User: What surface does the binder cover on this target, a bacterial DUF2283 domain-containing protein?

Target: MVNNKIYLKVSEDDPDVAYLYLPGHPGERKENIIKAQIRLYDIIKNYKGPDIYLDIDQKDNVIGIEILG

Starting nanobody: QVQLVESGGGLVQAGDSLRVSCAGSGFTFRSYFLGWFRQAPGKEREFVASISRAGITNYADSVRGRFTISRDNAESMMYLQMNSLKPEDTAVYYCAATDRSLFYIGNTDEYDYWGQGTQVTVSS

Predicted starting complex, target first:
Amino acid sequence: MVNNKIYLKVSEDDPDVAYLYLPGHPGERKENIIKAQIRLYDIIKNYKGPDIYLDIDQKDNVIGIEILG
Amino acid sequence: QVQLVESGGGLVQAGDSLRVSCAGSGFTFRSYFLGWFRQAPGKEREFVASISRAGITNYADSVRGRFTISRDNAESMMYLQMNSLKPEDTAVYYCAATDRSLFYIGNTDEYDYWGQGTQVTVSS
């Protein structure tokens, strides 16, 4: 079952670490759904934000965002 | 200078559980995407499980529901808990790490750092 909401999960052990579930994400560990990751720093020149990774599914949709403060 | 060292492999019976470990050194462990791969005799190295920097996991279909990957960034350790082991799980298990900007999580060529492997043998 896919997640129809945007949902933020903050790590209990490391408050600088969070994961943003986007619409279409099937949820935690339900399937082998991630094809690739893309690091935002390497696609925006002079990026000055937290370290962010985009999770890409088999259909090239962005379904999740990792945030490392 | 980057090192990954697996441990915990062994000989077990079908249906048993076994936990393998991967110790990392020489790099900032929390900054790496981590994975477990395995290679059975006569076969290609194949993806088993991965854990992202934020703790998001992925599993090969053949191990889903039986294996659990975890990481402990404070101790620079990654683990693979393997339950309900089958003879077809017999393989050398490798830990791997990547910090690449774009990578396909199941492709061995995307991981720059590898351990030497630990043998897991499951007898019937």

Advisor: The modelled site spans several strands, neighboring loops and a bit of helix, mixing hydrophobic and charged side chains. All structures and outcomes here come from computation, with none measured in the lab. Numbering runs sequentially along each chain, without an antibody scheme. Each variant is compared with the reference, the best design so far.

User: What does Y59->F/L102->A do to the nanobody?

Advisor: The prediction is essentially unchanged, so the start remains the reference. These mutations remove a CDR2 hydroxyl and shorten a CDR3 side chain, but neither design settles into a reliable placement, leaving no contacts to interpret.

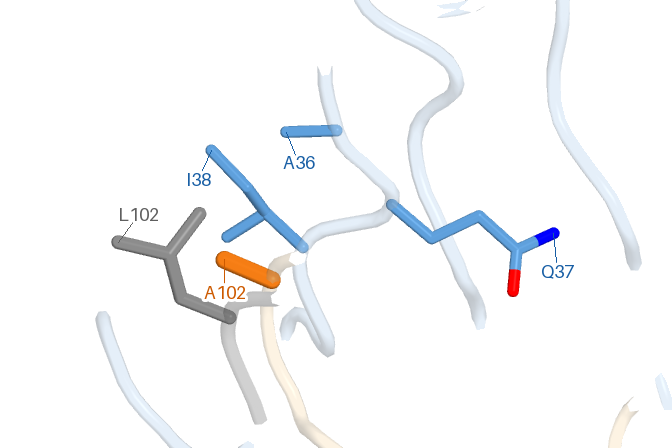
L102->A is shown near target A36, Q37 and I38, with the old side chain gray, the new one orange and target residues blue. Only one of the repeated predictions is pictured each time, with dashes for its possible hydrogen bonds; the text follows the consensus of the predictions, so the two can differ.

User: And F103->R, in CDR3?

Advisor: It comes out far ahead in the prediction and becomes the reference. The nanobody now adopts a defined pose, yet R103 only grazes target K35 and A36. Those contacts don't explain the gain; perhaps losing the aromatic ring lets the loop sit differently.

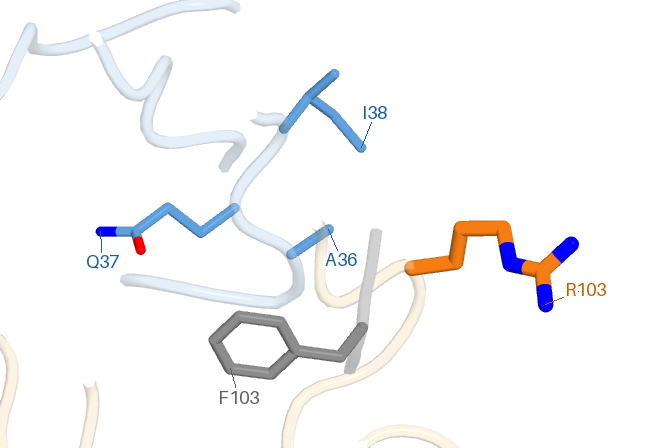
F103->R is shown with target A36, Q37 and I38.

User: How about I56->V in CDR2?

Advisor: The prediction is level, and I56 stays. Valine rests against the same target residues, Y19, I33 and I34, while binder F33 picks up target I34. This hydrophobic patch seems to tolerate one carbon fewer.

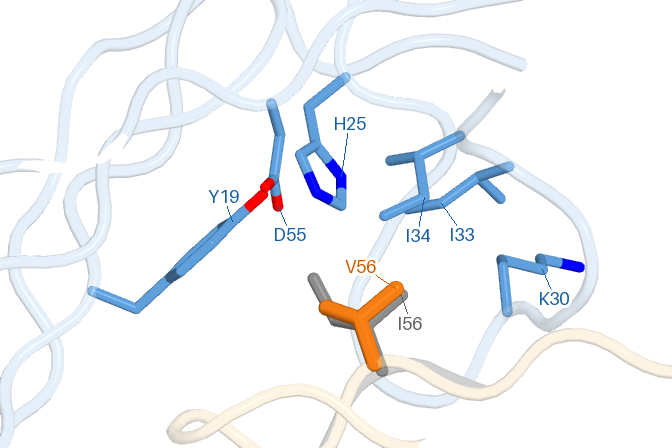
I56->V appears among target residues including Y19, I33 and I34.

User: What happens with I105->N in CDR3?

Advisor: That is computed to be unfavorable. Isoleucine lies against target I34 and K35 and shares a backbone hydrogen bond with K35, whereas asparagine keeps no lasting contact. Other contacts shift both ways, but a nonpolar side chain probably helps hold this backbone in place.

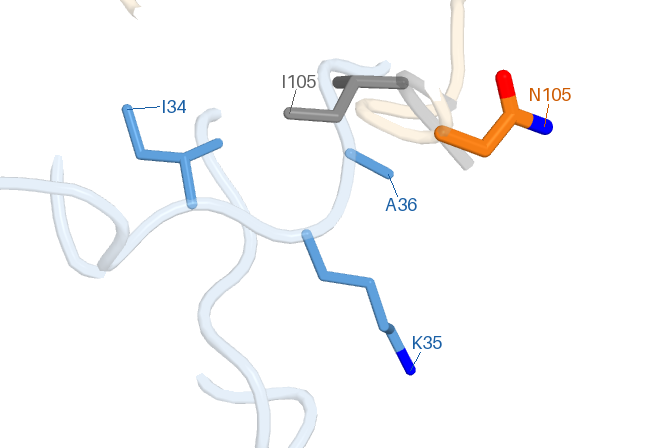
I105->N is drawn beside target I34, K35 and A36.

User: And D99->T, in the same loop?

Advisor: This variant comes out ahead in the prediction and is the new reference. Both residues hydrogen-bond through their backbone to target R39 and Y53, and binder I105 actually loses its packing against target K35. The contacts don't account for the gain, though shedding a charge that is costly to bury might.

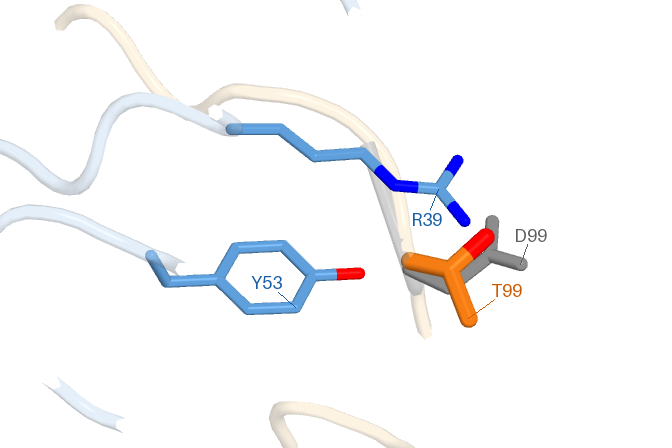
D99->T is shown with target R39 and Y53.

User: What about N58->T in CDR2?

Advisor: It falls behind in the prediction. Asparagine touches target N32 and I34 and hydrogen-bonds to the I34 backbone; threonine retains only the N32 contact. Binder I56 also loses target I34, and binder Y59 its backbone bond to target N32. Threonine's branching may disturb this whole stretch.

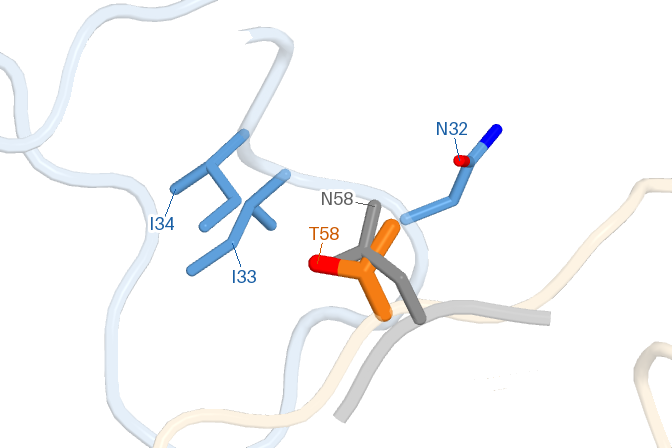
N58->T appears alongside target N32, I33 and I34.

User: What does T99->Q do?

Advisor: It makes no real computed difference, so T99 stays. The backbone bonds to target R39 and Y53 persist, although binder I105 slips off target I34. Two differently shaped neutral residues fare alike, which fits the idea that aspartate's charge is a liability here.

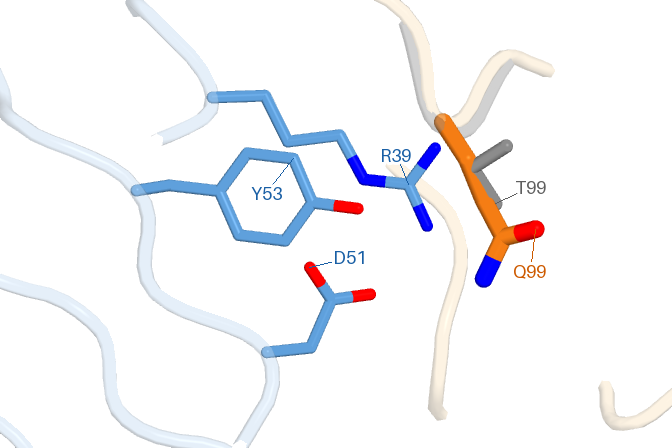
T99->Q is shown near target R39, D51 and Y53.

User: And N58->M/Y104->D?

Advisor: The pair is computed to be strongly unfavorable. Methionine spreads over target N32, I33 and I34 but cannot make asparagine's hydrogen bond, and binder I56 loses target I33. In CDR3, aspartate skims target K35 and A36 just as tyrosine does. Either the longer side chain or the new negative charge could be responsible.

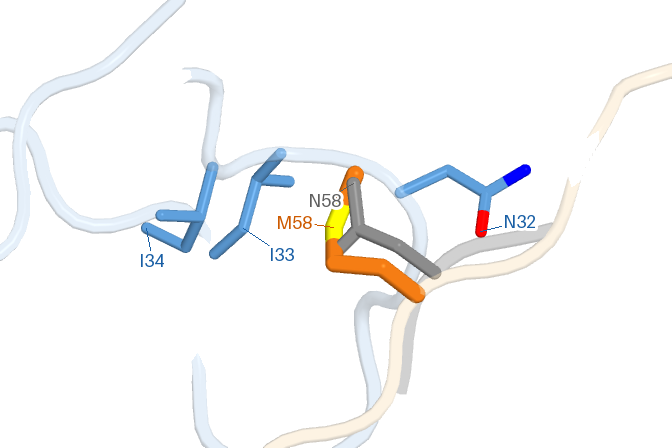
N58->M is drawn with target N32, I33 and I34.

User: How does S101->H fare in CDR3?

Advisor: It comes out far behind in the prediction. Serine sits against target I38, and its hydroxyl bonds to target D42 and the backbone of target R39. Histidine touches I38 and D42 and keeps the main-chain bond to D42, but loses both side-chain bonds. The spot appears to suit a small hydroxyl much better than a ring.

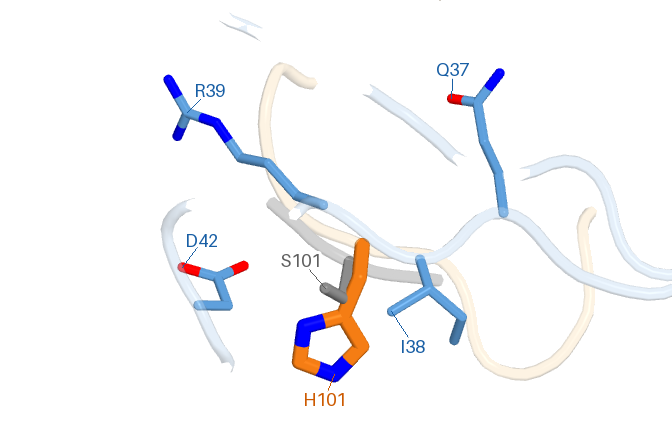
S101->H is shown among target Q37, I38, R39 and D42.

User: And Y104->K?

Advisor: The computed result is a tie, and Y104 remains. Lysine, like tyrosine, only brushes target K35 and A36. Binder I105 gains packing on those two residues, while binder N58 loses it on target I34. Position 104 apparently does not need its ring.

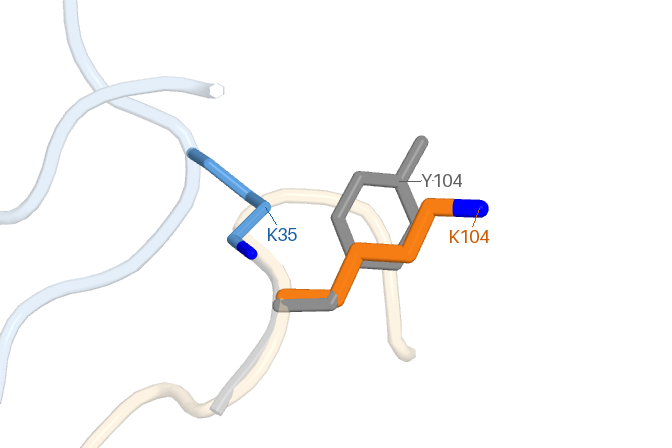
Y104->K appears next to target K35.

User: What about I56->V/L102->F?

Advisor: Together they are computed to be unfavorable. Phenylalanine keeps leucine's backbone bond with target Q37 and adds packing on target I34, A36 and Q37. However, V56 now reaches only target Y19, losing I33 and I34, and binder R30 leaves target D14. Since valine alone is neutral in an earlier reference, I suspect the ring or the combination.

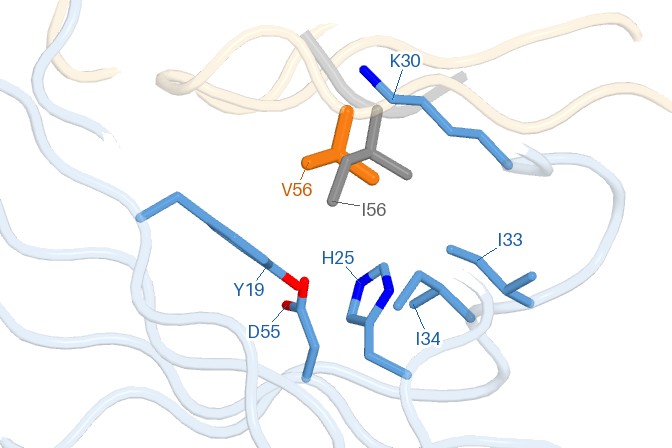
I56->V is drawn near target residues including Y19, I33 and I34.

User: And S31->T/F33->L, both in CDR1?

Advisor: The prediction puts this variant behind. Threonine meets target L68 more fully than serine does, but leucine hardly reaches target Q37, where phenylalanine rests. Binder I56 also loses target I33 and I34, and framework R64 loses target N32. The ring may support neighboring contacts, though neither mutation is isolated.

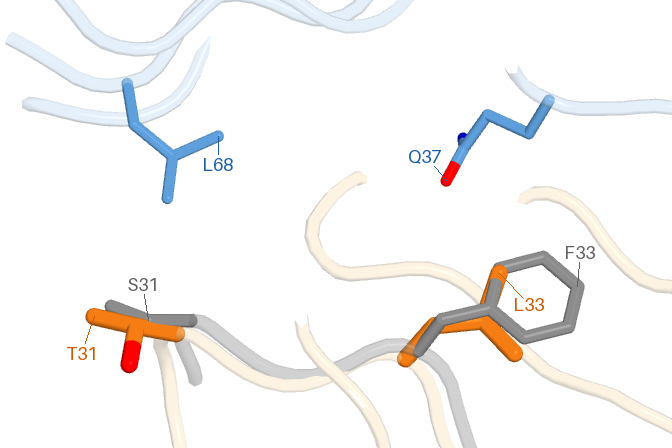
S31->T/F33->L is shown with target Q37 and L68.

User: What comes of R53->L/Y59->W in CDR2?

Advisor: That combination is computed to be unfavorable. Binder R53 forms a salt bridge with target E66 and hydrogen bonds with target Q37 and Y53. Leucine loses these, keeping packing on target Y53 and L68 and a backbone bond to E66. Tryptophan trades tyrosine's packing on target E31 for a hydrogen bond and keeps the backbone bond to target N32. Arginine's lost network is a plausible cause, but the effects aren't separated.

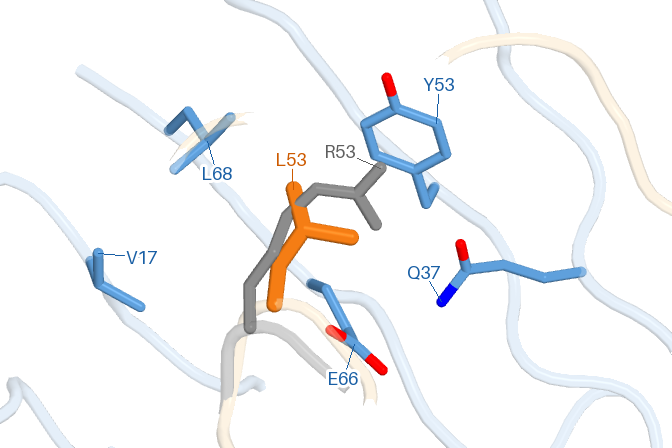
R53->L appears with target V17, Q37, Y53, E66 and L68.

User: And F33->R?

Advisor: It lands far behind in the prediction. Arginine hydrogen-bonds to target Q37 in place of phenylalanine's packing. Meanwhile binder I56 loses target I33 and I34, and binder R30 loses its salt bridge with target D16. One new bond seems a poor exchange for a hydrophobic ring here.

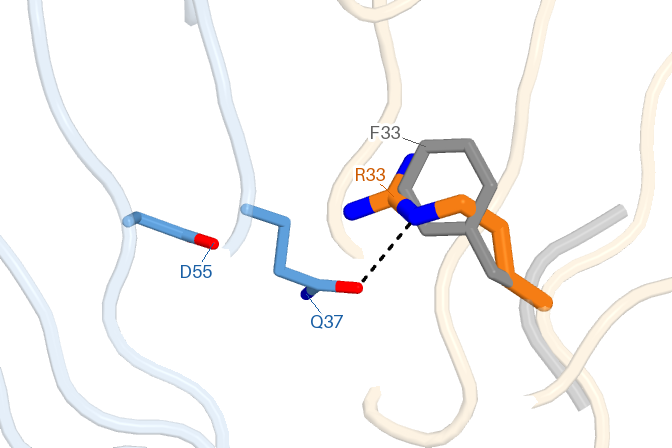
F33->R is drawn beside target Q37 and D55.

User: How about R30->V/T57->R?

Advisor: This pair is computed to be favorable and becomes the reference. In CDR1, valine still touches target D14 but gives up the salt bridge with target D16. In CDR2, arginine keeps threonine's backbone bond with target N32, while binder A54 loses packing on target E66. The contacts don't explain the improvement, and neither mutation can take sole credit.

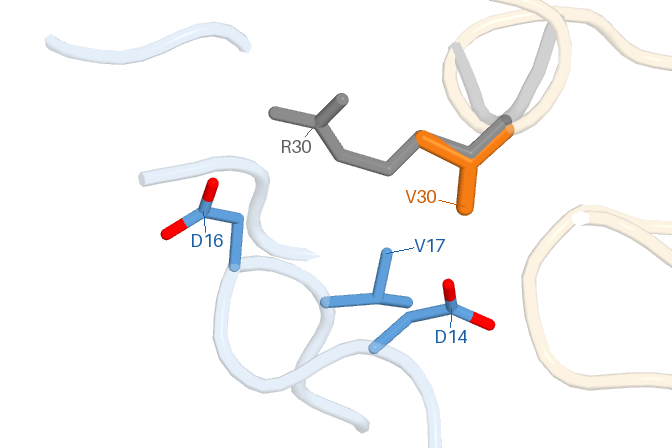
R30->V is shown near target D14, D16 and V17.

User: What does N58->S do?

Advisor: The prediction holds about even, so N58 stays. Serine makes only faint contact with target N32 and I34 and lacks the bond to the I34 backbone, while binder A54 regains target E66. That bond therefore looks dispensable, and threonine's setback more likely reflects its shape.

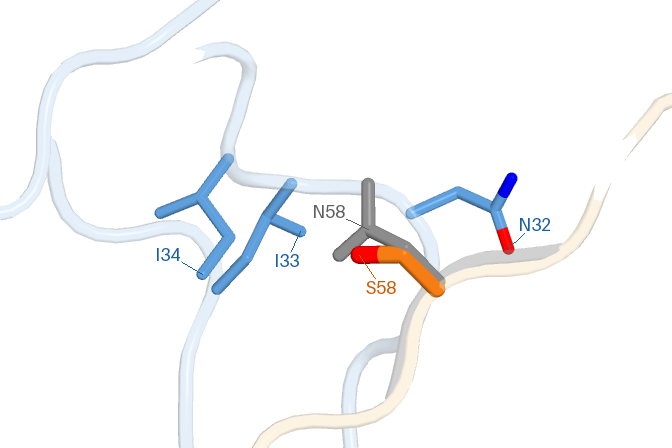
N58->S appears with target N32, I33 and I34.

User: And F33->W/R53->T?

Advisor: They come out behind in the prediction. Tryptophan keeps target Q37 and adds target I34. Threonine hydrogen-bonds to target E66 and touches target L68, but lacks arginine's salt bridge and its bonds to target Q37 and Y53. Both variants that replace binder R53 suffer, suggesting its reach and charge matter, although each carries a second mutation.

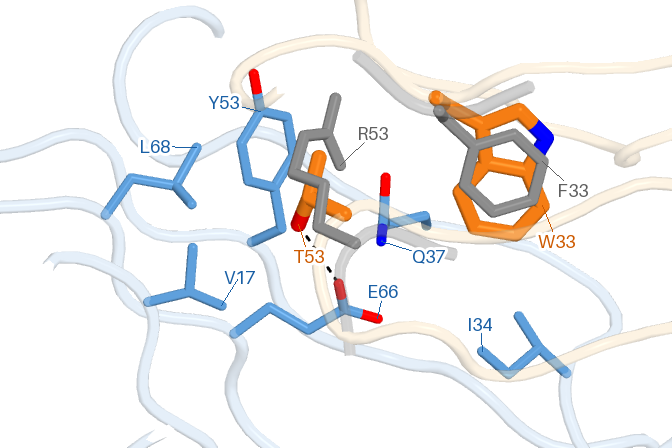
F33->W/R53->T is shown among target residues including I34, Q37, Y53 and E66.

User: What about R103->L?

Advisor: The computed outcome is much the same, and R103 is retained. Both side chains make only glancing contact with target K35, A36 and I38. The large gain from F103->R thus probably owes more to removing phenylalanine than to adding a charge.

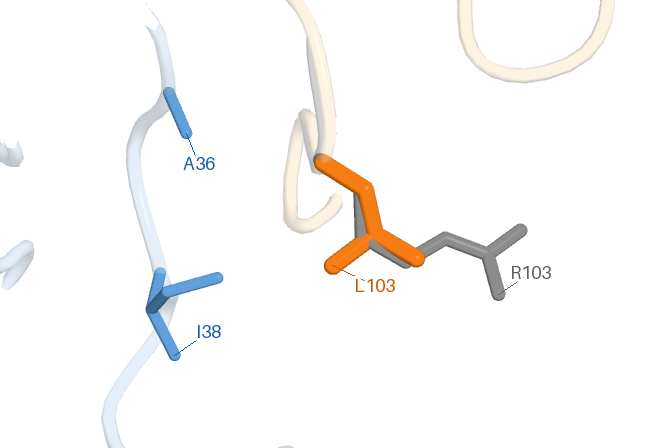
R103->L is drawn next to target A36 and I38.

User: And I56->M?

Advisor: It is neither ahead nor behind in the prediction, so I56 stays. Methionine keeps target Y19 and I34, loses I33, and extends to target Y21 and H25. Reaching more of the surface brings no evident benefit.

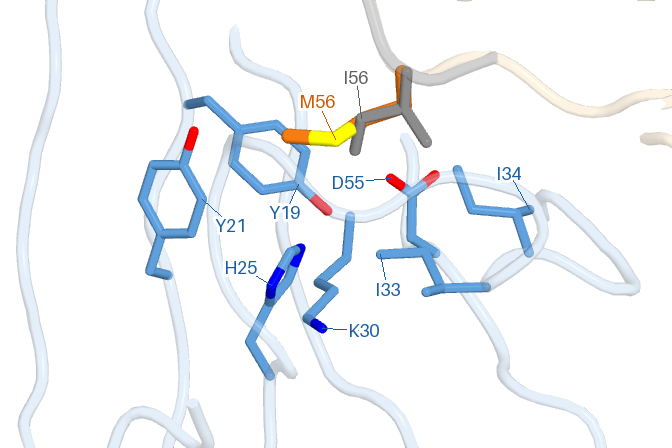
I56->M appears among target residues including Y19, Y21, H25 and I34.

User: Which design is best overall, and what does this target want from a binder?

Advisor: The best carries R30->V/T57->R/D99->T/F103->R and comes out far ahead of the start, with a confidently predicted interface.

Its sequence: QVQLVESGGGLVQAGDSLRVSCAGSGFTFVSYFLGWFRQAPGKEREFVASISRAGIRNYADSVRGRFTISRDNAESMMYLQMNSLKPEDTAVYYCAATTRSLRYIGNTDEYDYWGQGTQVTVSS

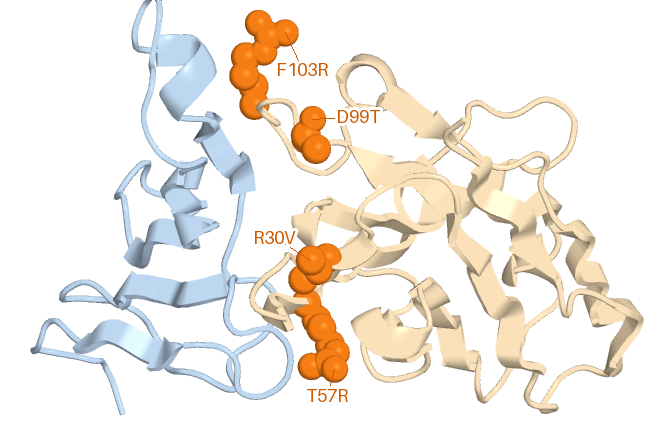
The whole final complex is shown with the target pale blue, the binder pale orange and side chains that differ from the start as orange spheres.

The predictions favor a binder that follows the target's N32 to R39 stretch with backbone hydrogen bonds, made by binder positions 57, 59, 99, 102 and 105. In CDR3, they favor a small hydroxyl at 101 for target R39 and D42, hydrophobic isoleucine at 105, and a neutral residue at 99. Arginine or leucine serves at 103.

In CDR2, they appear to favor arginine at 53, reaching target E66, Q37 and Y53. Position 56 accepts isoleucine, valine or methionine against target Y19 and I34, and 58 accepts asparagine or serine. In CDR1, they favor phenylalanine at 33 against target Q37, while valine at 30 is supported only together with arginine at 57.

The predictions argue against binder F103, H101, R33, N105, T58 and D99, and against combining M58 with D104. On this surface, they favor preserving the fit of neighboring residues over simply adding contacts.